# Antibody contacts with a rubredoxin-like domain

A tyrosine set between an aspartate and a proline marks one loop of the target, a rubredoxin-like domain-containing protein from Bacteria candidate phyla. The binder is an antibody Fv that meets this loop, neighbouring strands and a proline-rich stretch. All structures and binding effects described here come from computation and await testing in the laboratory.

Target sequence: MIKYECKGCGTLIYLEEEGEPSCPVCRMTMTELGECKKPAKIKKFICPECEHVFYMETGDYPYKCPFCDYTFPPTPKLQQEEKL

Starting antibody: VH: EVKLHQSGAELVNPGASVKISCKAPGYNYTGDEIEWVKQRPGHGLEWIGEIDLDDGDTNYNEKFKDKATFTADTSSNTAYMQLSSLTSDDSAVYYCAKFRFHYWGQGTTVTVSS VL: DIELTQSPSSMYASLGERVTITCKASQDVKYRLNWFQQKPGKSPKTLIYHAKRLADGVPSRFSGSGSGQDYSLIISSLEFEDMGIYYCLQSGSYPLTFGGGTKLELK

Predicted structure:
């Protein structure tokens, strides 16, 4: 994985592929810290709009996608069983 | 509109257990947990802990680790919280929430008889 | 555990007033400070997350500010529907912790 840090707010993200992410919390351009092993305590996020995958530390959560303008949280779909 | 659906009110004897359900709408997103919160009159809000619906991973507030047990049924997108060895201090409204509290359940009132 | 101290614990305010509620953390929470509104008999409702981000559907008269240990919720012009109890929550460190609440009543 490739580790990125926001110098503005200290947010960490991890990507499977190199990219140019913006901070999902404060929106500043993130600094690449280099390759790392998959951390033990991270959570996977998938952007509903652009489908990019990024990881944040467990317990952290995004305001915006690092790669587009999508604003979290996504709108959950209703379960079809409840309508029947 | 988005709302989590919780099981109904419970009136129970001291020493018993209860199991509260929380059904989340939708299951198309990841990286999110079901949060459990306790509210007693005059005591504000207390975070009990969380469970990930995808992998069952849990994180408990140390204060509740011997009181609450989380389980999940990913096929129905439902989380459960079991409260054990009930006392009057466990009488409260219990909430579930999703995506760092952006979506809340309606609450489940548990009353432990004295 | 990170302790959150809300001030004031209760207050009276008039319609159209600017209201400020503060939340002080015992440690830096790195903008992971959230604000909720709760009306009697209702679930909490998210107003602000990440210190200053408005949740969807929240009126623009609500705003948040702060950094480090010191955060504020601001209502620019109080409306009748804004009466209730306001809570802060930090989500920067486990366990998650709530402030003690601020009861906002009409004067």
């Amino acid at each position: 994985m490739i580790k990125y840090e926001c110098k503005g707010c200290g947010t960490l993200i991890y990507l499977e592929e190199e990219g140019e992410p913006s901070c999902p919390v404060c929106r500043m351009t993130m600094t690449e810290l280099g390759e790392c092993k998959k951390p033990a305590k991270i959570k996977k996020f998938i952007c509903p709009e652009c489908e990019h995958v990024f990881y944040m530390e467990t317990g952290d959560y995004p305001y915006k996608c690092p790669f587009c303008d999508y604003t979290f949280p996504p709108t959950p779909k209703l379960q079809q069983e409840e309508k029947l | 509109e988005v709302k989590l659906h919780q099981s109904g009110a419970e009136l129970v004897n001291p020493g018993a257990s209860v199991k509260i359900s929380c059904k989340a709408p939708g299951y198309n997103y990841t990286g999110d947990e079901i949060e459990w919160v306790k509210q007693r009159p005059g005591h504000g809000l207390e975070w009990i802990g969380e469970i990930d619906l995808d992998d069952g991973d849990t994180n408990y507030n140390e204060k509740f680790k011997d009181k609450a047990t989380f389980t999940a049924d990913t096929s129905s997108n439902t989380a459960y919280m079991q409260l054990s060895s009930l006392t009057s201090d466990d009488s409260a409204v219990y909430y579930c929430a999703k995506f760092r509290f952006h979506y809340w359940g309606q609450g489940t009132t548990v009353t432990v008889s004295s | 555990d990170i302790e959150l101290t809300q001030s004031p614990s209760s207050m009276y305010a008039s319609l159209g007033e600017r209201v400020t509620i503060t939340c002080k953390a015992s440690q830096d929470v790195k903008y992971r400070l959230n604000w909720f509104q709760q009306k009697p008999g209702k679930s909490p409702k998210t107003l602000i997350y990440h210190a200053k981000r408005l949740a969807d559907g929240v009126p623009s008269r609500f705003s948040g500010s702060g950094s480090g240990q010191d955060y504020s919720l601001i209502i620019s012009s109080l409306e009748f529907e804004d009466m209730g109890i306001y809570y802060c929550l930090q989500s920067g460190s486990y366990p998650l912790t709530f402030g003690g609440g601020t009861k906002l009543e009409l004067k």

Numbering is sequential along each chain. H: and L: mark the antibody's heavy and light chains, and unprefixed residues belong to the target. Each mutant is compared with the parent sequence, the best design up to that point.

## The proline-rich stretch and the charged contacts

Swapping H:Phe99 to Arg and L:Arg53 to His is predicted to impair binding severely. In the parent, H:Phe99 lies against Tyr61, Phe72, Pro73 and Pro74, while L:Arg53 hydrogen-bonds to the Val25 backbone and rests on Tyr63. The mutant cannot be placed reliably. A charge may suit that ring-lined patch poorly, but either swap could be responsible.

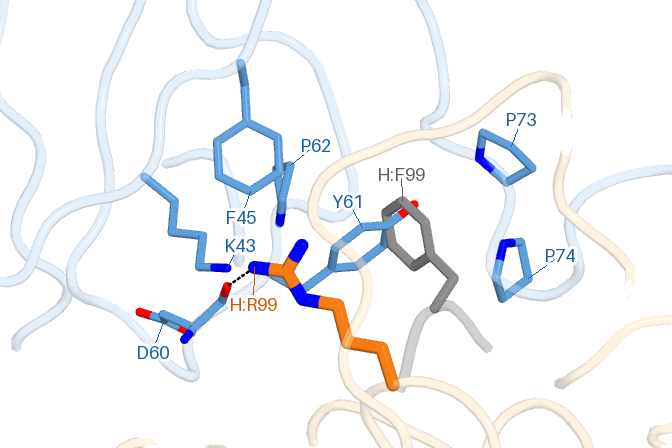
H:Phe99 to Arg, with the old side chain gray, the new one orange, and target residues including Tyr61, Pro73 and Pro74 blue. Dashes in these pictures mark polar contacts in a single prediction; the text counts only contacts that most of the models share.

H:Asn28 to Tyr leaves predicted affinity about the same. The asparagine has no lasting contact, whereas the tyrosine reaches Pro48 and Pro76. Aromatic rings often pair well with proline, yet this added contact brings no evident benefit.

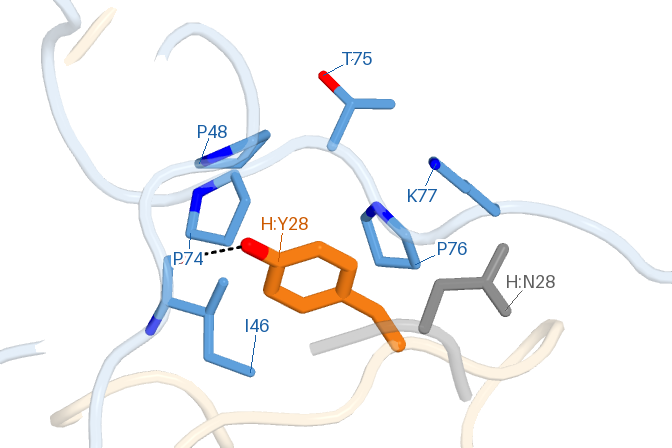
H:Asn28 to Tyr, shown with Pro48 and Pro76.

The mutant combining H:Phe99 to Ile with L:Arg32 to Lys is a far poorer predicted binder. It has no dependable modelled position. Isoleucine lacks the flat face that H:Phe99 offers the prolines, and lysine may not reproduce both the hydrogen bond to Thr11 and the salt bridge to Asp60 made by L:Arg32.

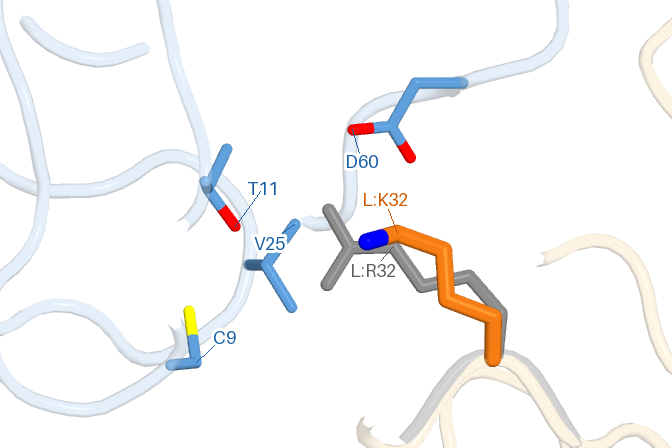
L:Arg32 to Lys, overlaid on the parent's pose beside Thr11 and Asp60.

With H:Asp52 to Trp, predicted binding is essentially unchanged. A salt bridge to Lys43 gives way to contact with Lys43, Thr58 and Gly59, and the antibody shifts. H:Asp54 and H:Asp55 now pair with Lys43, and H:Asp57 with Lys41, perhaps offsetting the lost interactions, which include the bridge from H:Glu33 to Lys43.

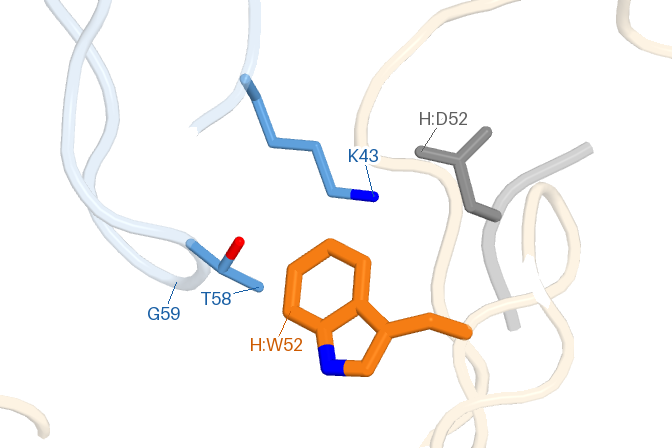
H:Asp52 to Trp, shown with Lys43, Thr58 and Gly59.

Pairing L:Arg32 to Lys with L:Ser91 to Asp is predicted to destabilize the complex greatly. Again no reliable pose emerges. L:Ser91 only grazes Gly59 in the parent, and an acid here might be repelled by nearby Asp60. The recurrence of L:Lys32 suggests that positive charge alone cannot replace arginine, although this swap is never tested singly.

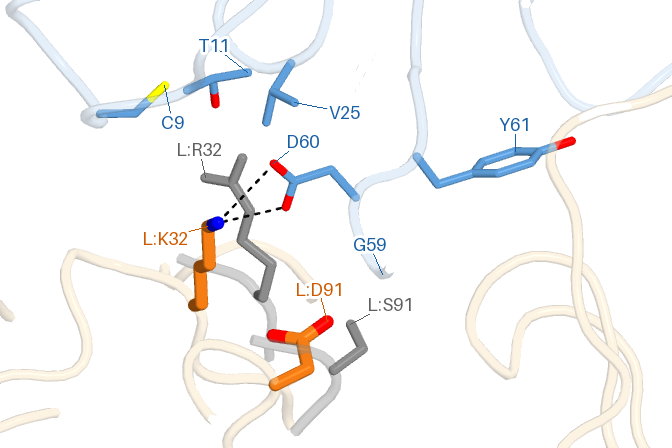
L:Arg32 to Lys and L:Ser91 to Asp, shown with Thr11, Gly59 and Asp60.

H:Tyr103 to Leu together with L:Asn34 to Leu has little effect on predicted affinity. The tyrosine touches Pro73 and Pro76 and hydrogen-bonds to the Pro74 backbone, while the asparagine brushes Tyr61. Neither leucine keeps a steady contact, and the contacts do not explain why this loss is tolerated.

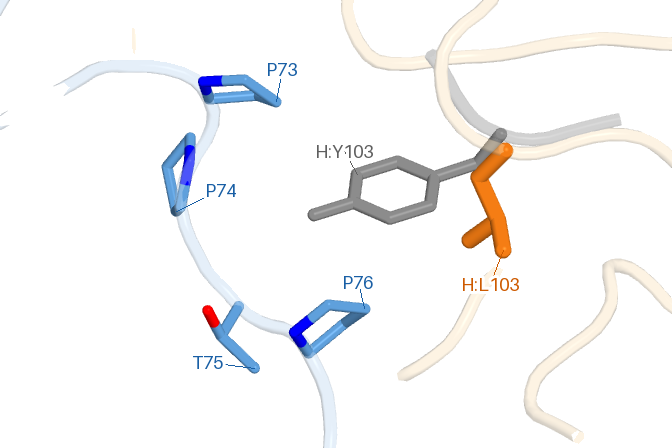
H:Tyr103 to Leu, shown with Pro73, Pro74 and Pro76.

## The heavy-chain loops and the Val25 backbone

Swapping H:Gly26 to Tyr and L:Arg53 to Tyr is predicted to boost binding. Where glycine just grazes Gln79, H:Tyr26 meets Pro76, Lys77 and Leu78, and its neighbours gain backbone hydrogen bonds to Lys77 and Gln79. L:Tyr53 preserves the arginine's bond to the Val25 backbone and its contact with Tyr63. The swaps' separate contributions are unknown, and both enter the parent sequence.

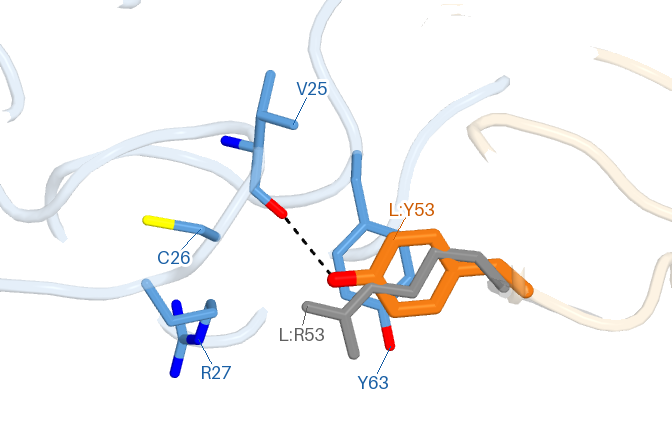
L:Arg53 to Tyr, shown with Val25 and Tyr63.

On adding H:Gly31 to Asn and H:Arg100 to His, predicted affinity increases. Position 31 loses its backbone hydrogen bond with Lys44, and H:His100 stays against Tyr61 but gives up the arginine's bond to the Gly59 backbone. These losses do not explain the gain, which may reflect new proline contacts from H:Pro25, H:Tyr27 and H:Phe99. Both swaps are carried forward.

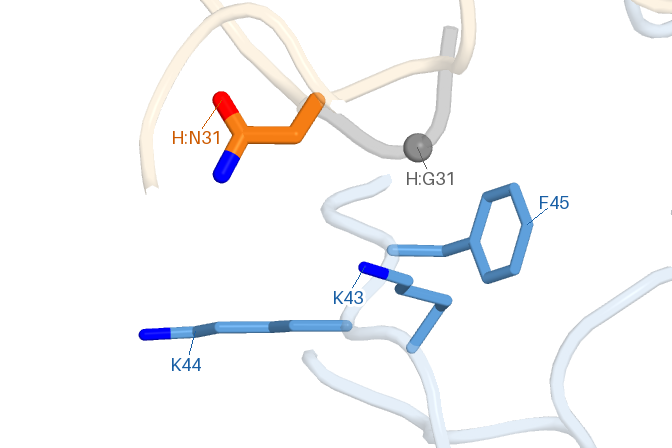
H:Gly31 to Asn, shown with Lys43, Lys44 and Phe45.

Returning H:Tyr26 to Gly while swapping H:His102 to Ser is predicted to diminish binding sharply. In this parent, H:Tyr26 touches Gln79 and makes a backbone hydrogen bond with Lys77. Glycine does neither, serine only skims the Pro73 that histidine rests on, and H:Tyr27 and H:Tyr29 lose proline contacts. Reduced coverage of the target's tail is a plausible cause.

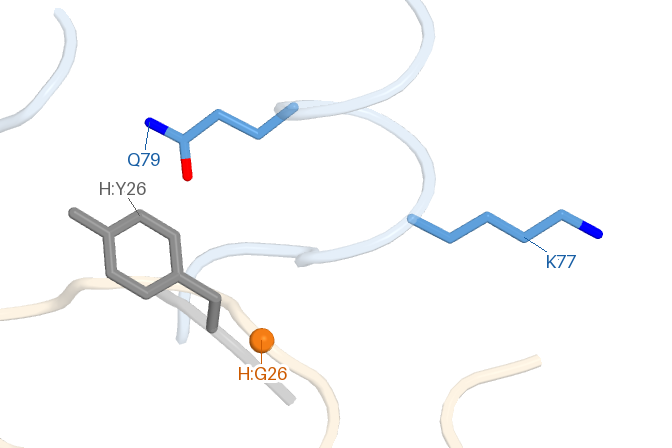
H:Tyr26 to Gly, shown with Lys77 and Gln79.

H:Tyr29 to Ile with H:His100 to Lys gives a poorer predicted binder. The isoleucine touches Pro74 in place of the tyrosine's partners, Ile46 and Pro48. The lysine retains Tyr61 and adds Gly59. Losing an aromatic ring at either position could account for the decline.

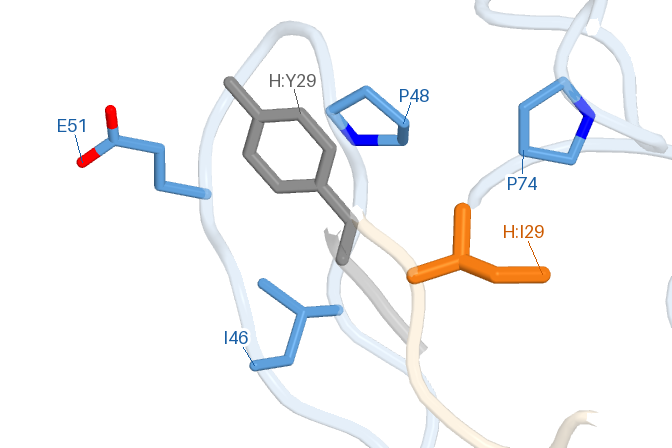
H:Tyr29 to Ile, shown with Ile46, Pro48 and Pro74.

When L:Tyr53 is swapped to Leu alone, predicted affinity decreases steeply. Leucine still meets Tyr63 but loses both the contact with Val25 and the hydrogen bond to its backbone. L:Tyr94 also loses its bond to the Gly59 backbone. Hydrophobic bulk appears insufficient at position 53, where tyrosine and arginine each supply a far-reaching hydrogen-bond donor.

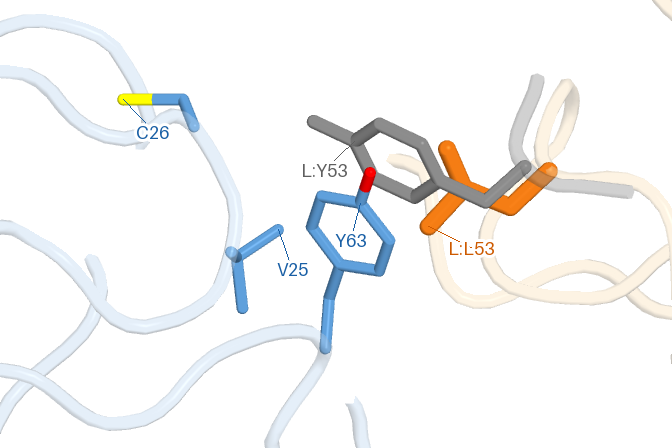
L:Tyr53 to Leu, shown with Val25 and Tyr63.

Combining H:Phe99 to Trp with L:Tyr53 to Ile is predicted to impair binding. Tryptophan keeps Pro73 and Pro74, leaves Pro76 and spreads onto Phe45, Tyr61, Pro62 and Phe72. Isoleucine, like leucine, keeps Tyr63 but loses Val25. The larger ring may partly compensate, though its own effect is not isolated.

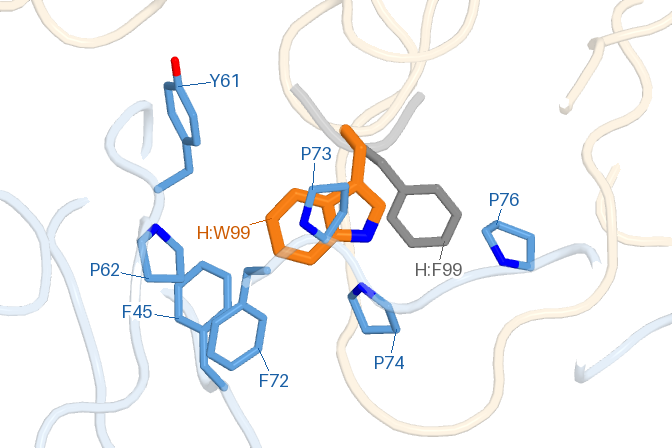
H:Phe99 to Trp, shown with Phe45, Tyr61, Pro62, Phe72, Pro73 and Pro74.

## The light-chain surface and CDR-H1

L:Tyr31 to Met makes no appreciable difference to predicted binding. The tyrosine leans on Cys9, whereas methionine finds no stable partner, so this contact appears dispensable.

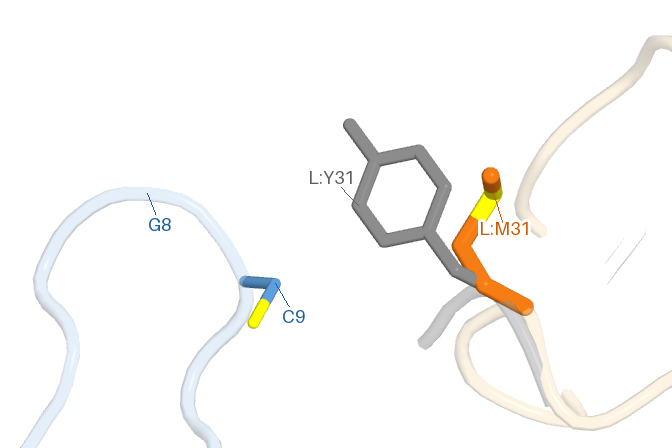
L:Tyr31 to Met, shown with Gly8 and Cys9.

The swaps H:Tyr26 to Phe and L:Arg32 to Ile are predicted to destabilize the complex substantially. The antibody shifts, and phenylalanine exchanges the Lys77 and Gln79 interactions for glancing contact with Pro76 and Glu81. Isoleucine touches Asp60 without a salt bridge and loses Thr11 and Val25. A nonpolar group beside an acid is probably unfavourable, but the missing tyrosine hydroxyl may also matter.

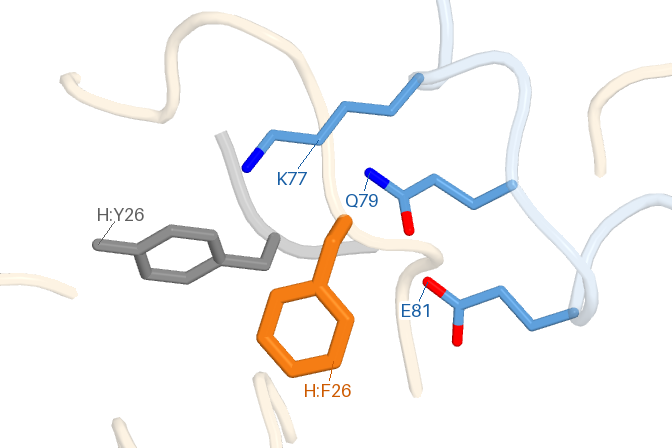
H:Tyr26 to Phe, shown with Lys77, Gln79 and Glu81.

L:His50 to Val on its own yields a much poorer predicted binder. Histidine rests against Val25 and hydrogen-bonds to the Tyr61 backbone, while the short, nonpolar valine merely grazes Val25 and Tyr63. L:Tyr53 also loses its hold on Val25, suggesting that the histidine helps position its neighbour.

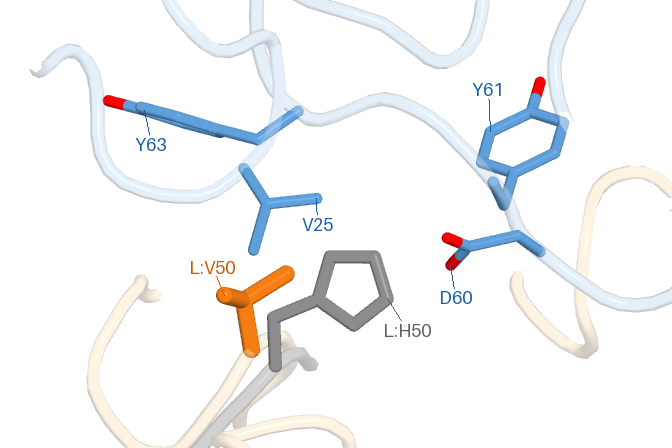
L:His50 to Val, shown with Val25, Tyr61 and Tyr63.

The single swap H:Thr30 to Gly is predicted to improve binding. Threonine hydrogen-bonds to the Lys44 backbone and touches Phe45, whereas glycine only brushes Lys44 and Ile46. Elsewhere, H:Pro25 moves from Pro76 to Gln79, H:Asp57 meets Lys43, and H:Tyr103 gains a bond to the Pro74 backbone. Glycine may let the loop settle more comfortably against the strand, and it joins the parent sequence.

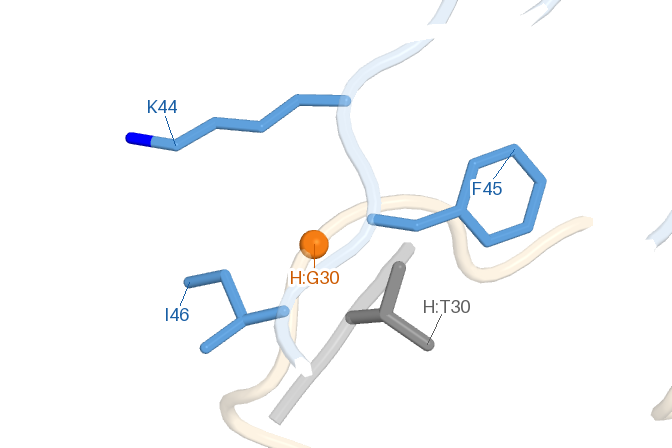
H:Thr30 to Gly, shown with Lys44, Phe45 and Ile46.

With H:His102 to Leu and L:Tyr53 to Gln, predicted affinity decreases markedly. Leucine maintains the Pro73 contact. Glutamine stays against Tyr63 but hydrogen-bonds to that residue instead of the Val25 backbone. This fits a need to reach Val25, although the heavy-chain swap may contribute.

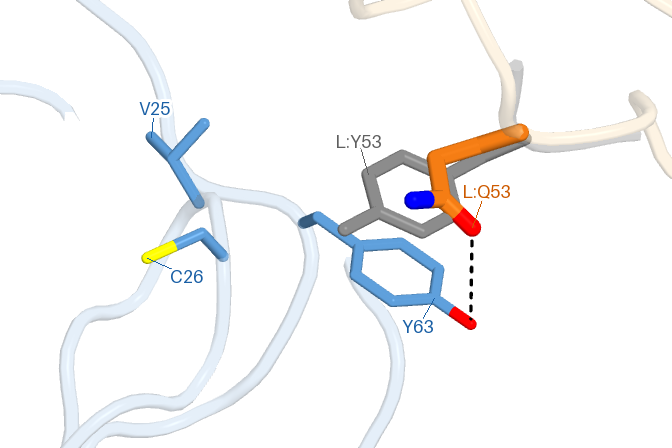
L:Tyr53 to Gln, shown with Val25 and Tyr63.

## The complete interface

The best design carries H:Gly26 to Tyr, H:Thr30 to Gly, H:Gly31 to Asn, H:Arg100 to His and L:Arg53 to Tyr. It is a far better predicted binder than the starting antibody, and its interface is modelled with confidence.

Final antibody: VH: EVKLHQSGAELVNPGASVKISCKAPYYNYGNDEIEWVKQRPGHGLEWIGEIDLDDGDTNYNEKFKDKATFTADTSSNTAYMQLSSLTSDDSAVYYCAKFHFHYWGQGTTVTVSS VL: DIELTQSPSSMYASLGERVTITCKASQDVKYRLNWFQQKPGKSPKTLIYHAKYLADGVPSRFSGSGSGQDYSLIISSLEFEDMGIYYCLQSGSYPLTFGGGTKLELK

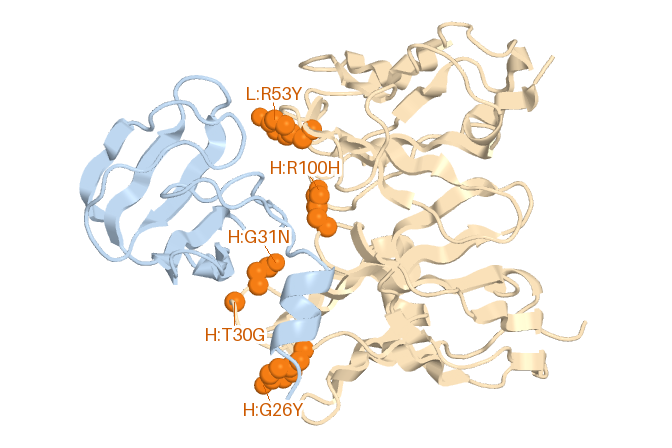
The final complex, with the target pale blue, the antibody pale orange and side chains that differ from the start as orange spheres.

The predictions most clearly favor side chains that combine a ring with hydrogen bonding around Val25, Tyr61 and Tyr63. L:His50 bonds to the Tyr61 backbone and L:Tyr53 to the Val25 backbone, and an aliphatic swap at either position alone is predicted to be very costly. On evidence from paired swaps, they also favor arginine at L:32, bridging Thr11 and Asp60, over lysine or isoleucine.

In the heavy chain, the predictions favor rings at H:99 and H:102 against the proline-rich stretch, at H:100 against Tyr61, and at H:29 against Ile46 and Pro48, though none is tested alone. Tyrosine is likewise preferred at H:26, despite making no steady contact in the final model. Glycine is favored over threonine at H:30, and CDR-H2 aspartates complement Lys43, with some room for exchange.

H:28, H:52, H:103, L:31 and L:34 tolerate the swaps tried, and extra contact is not in itself a predicted gain. The changes to avoid are chiefly those that break the light chain's hydrogen bonds to the Val25 and Tyr61 backbones or its pairing with Asp60.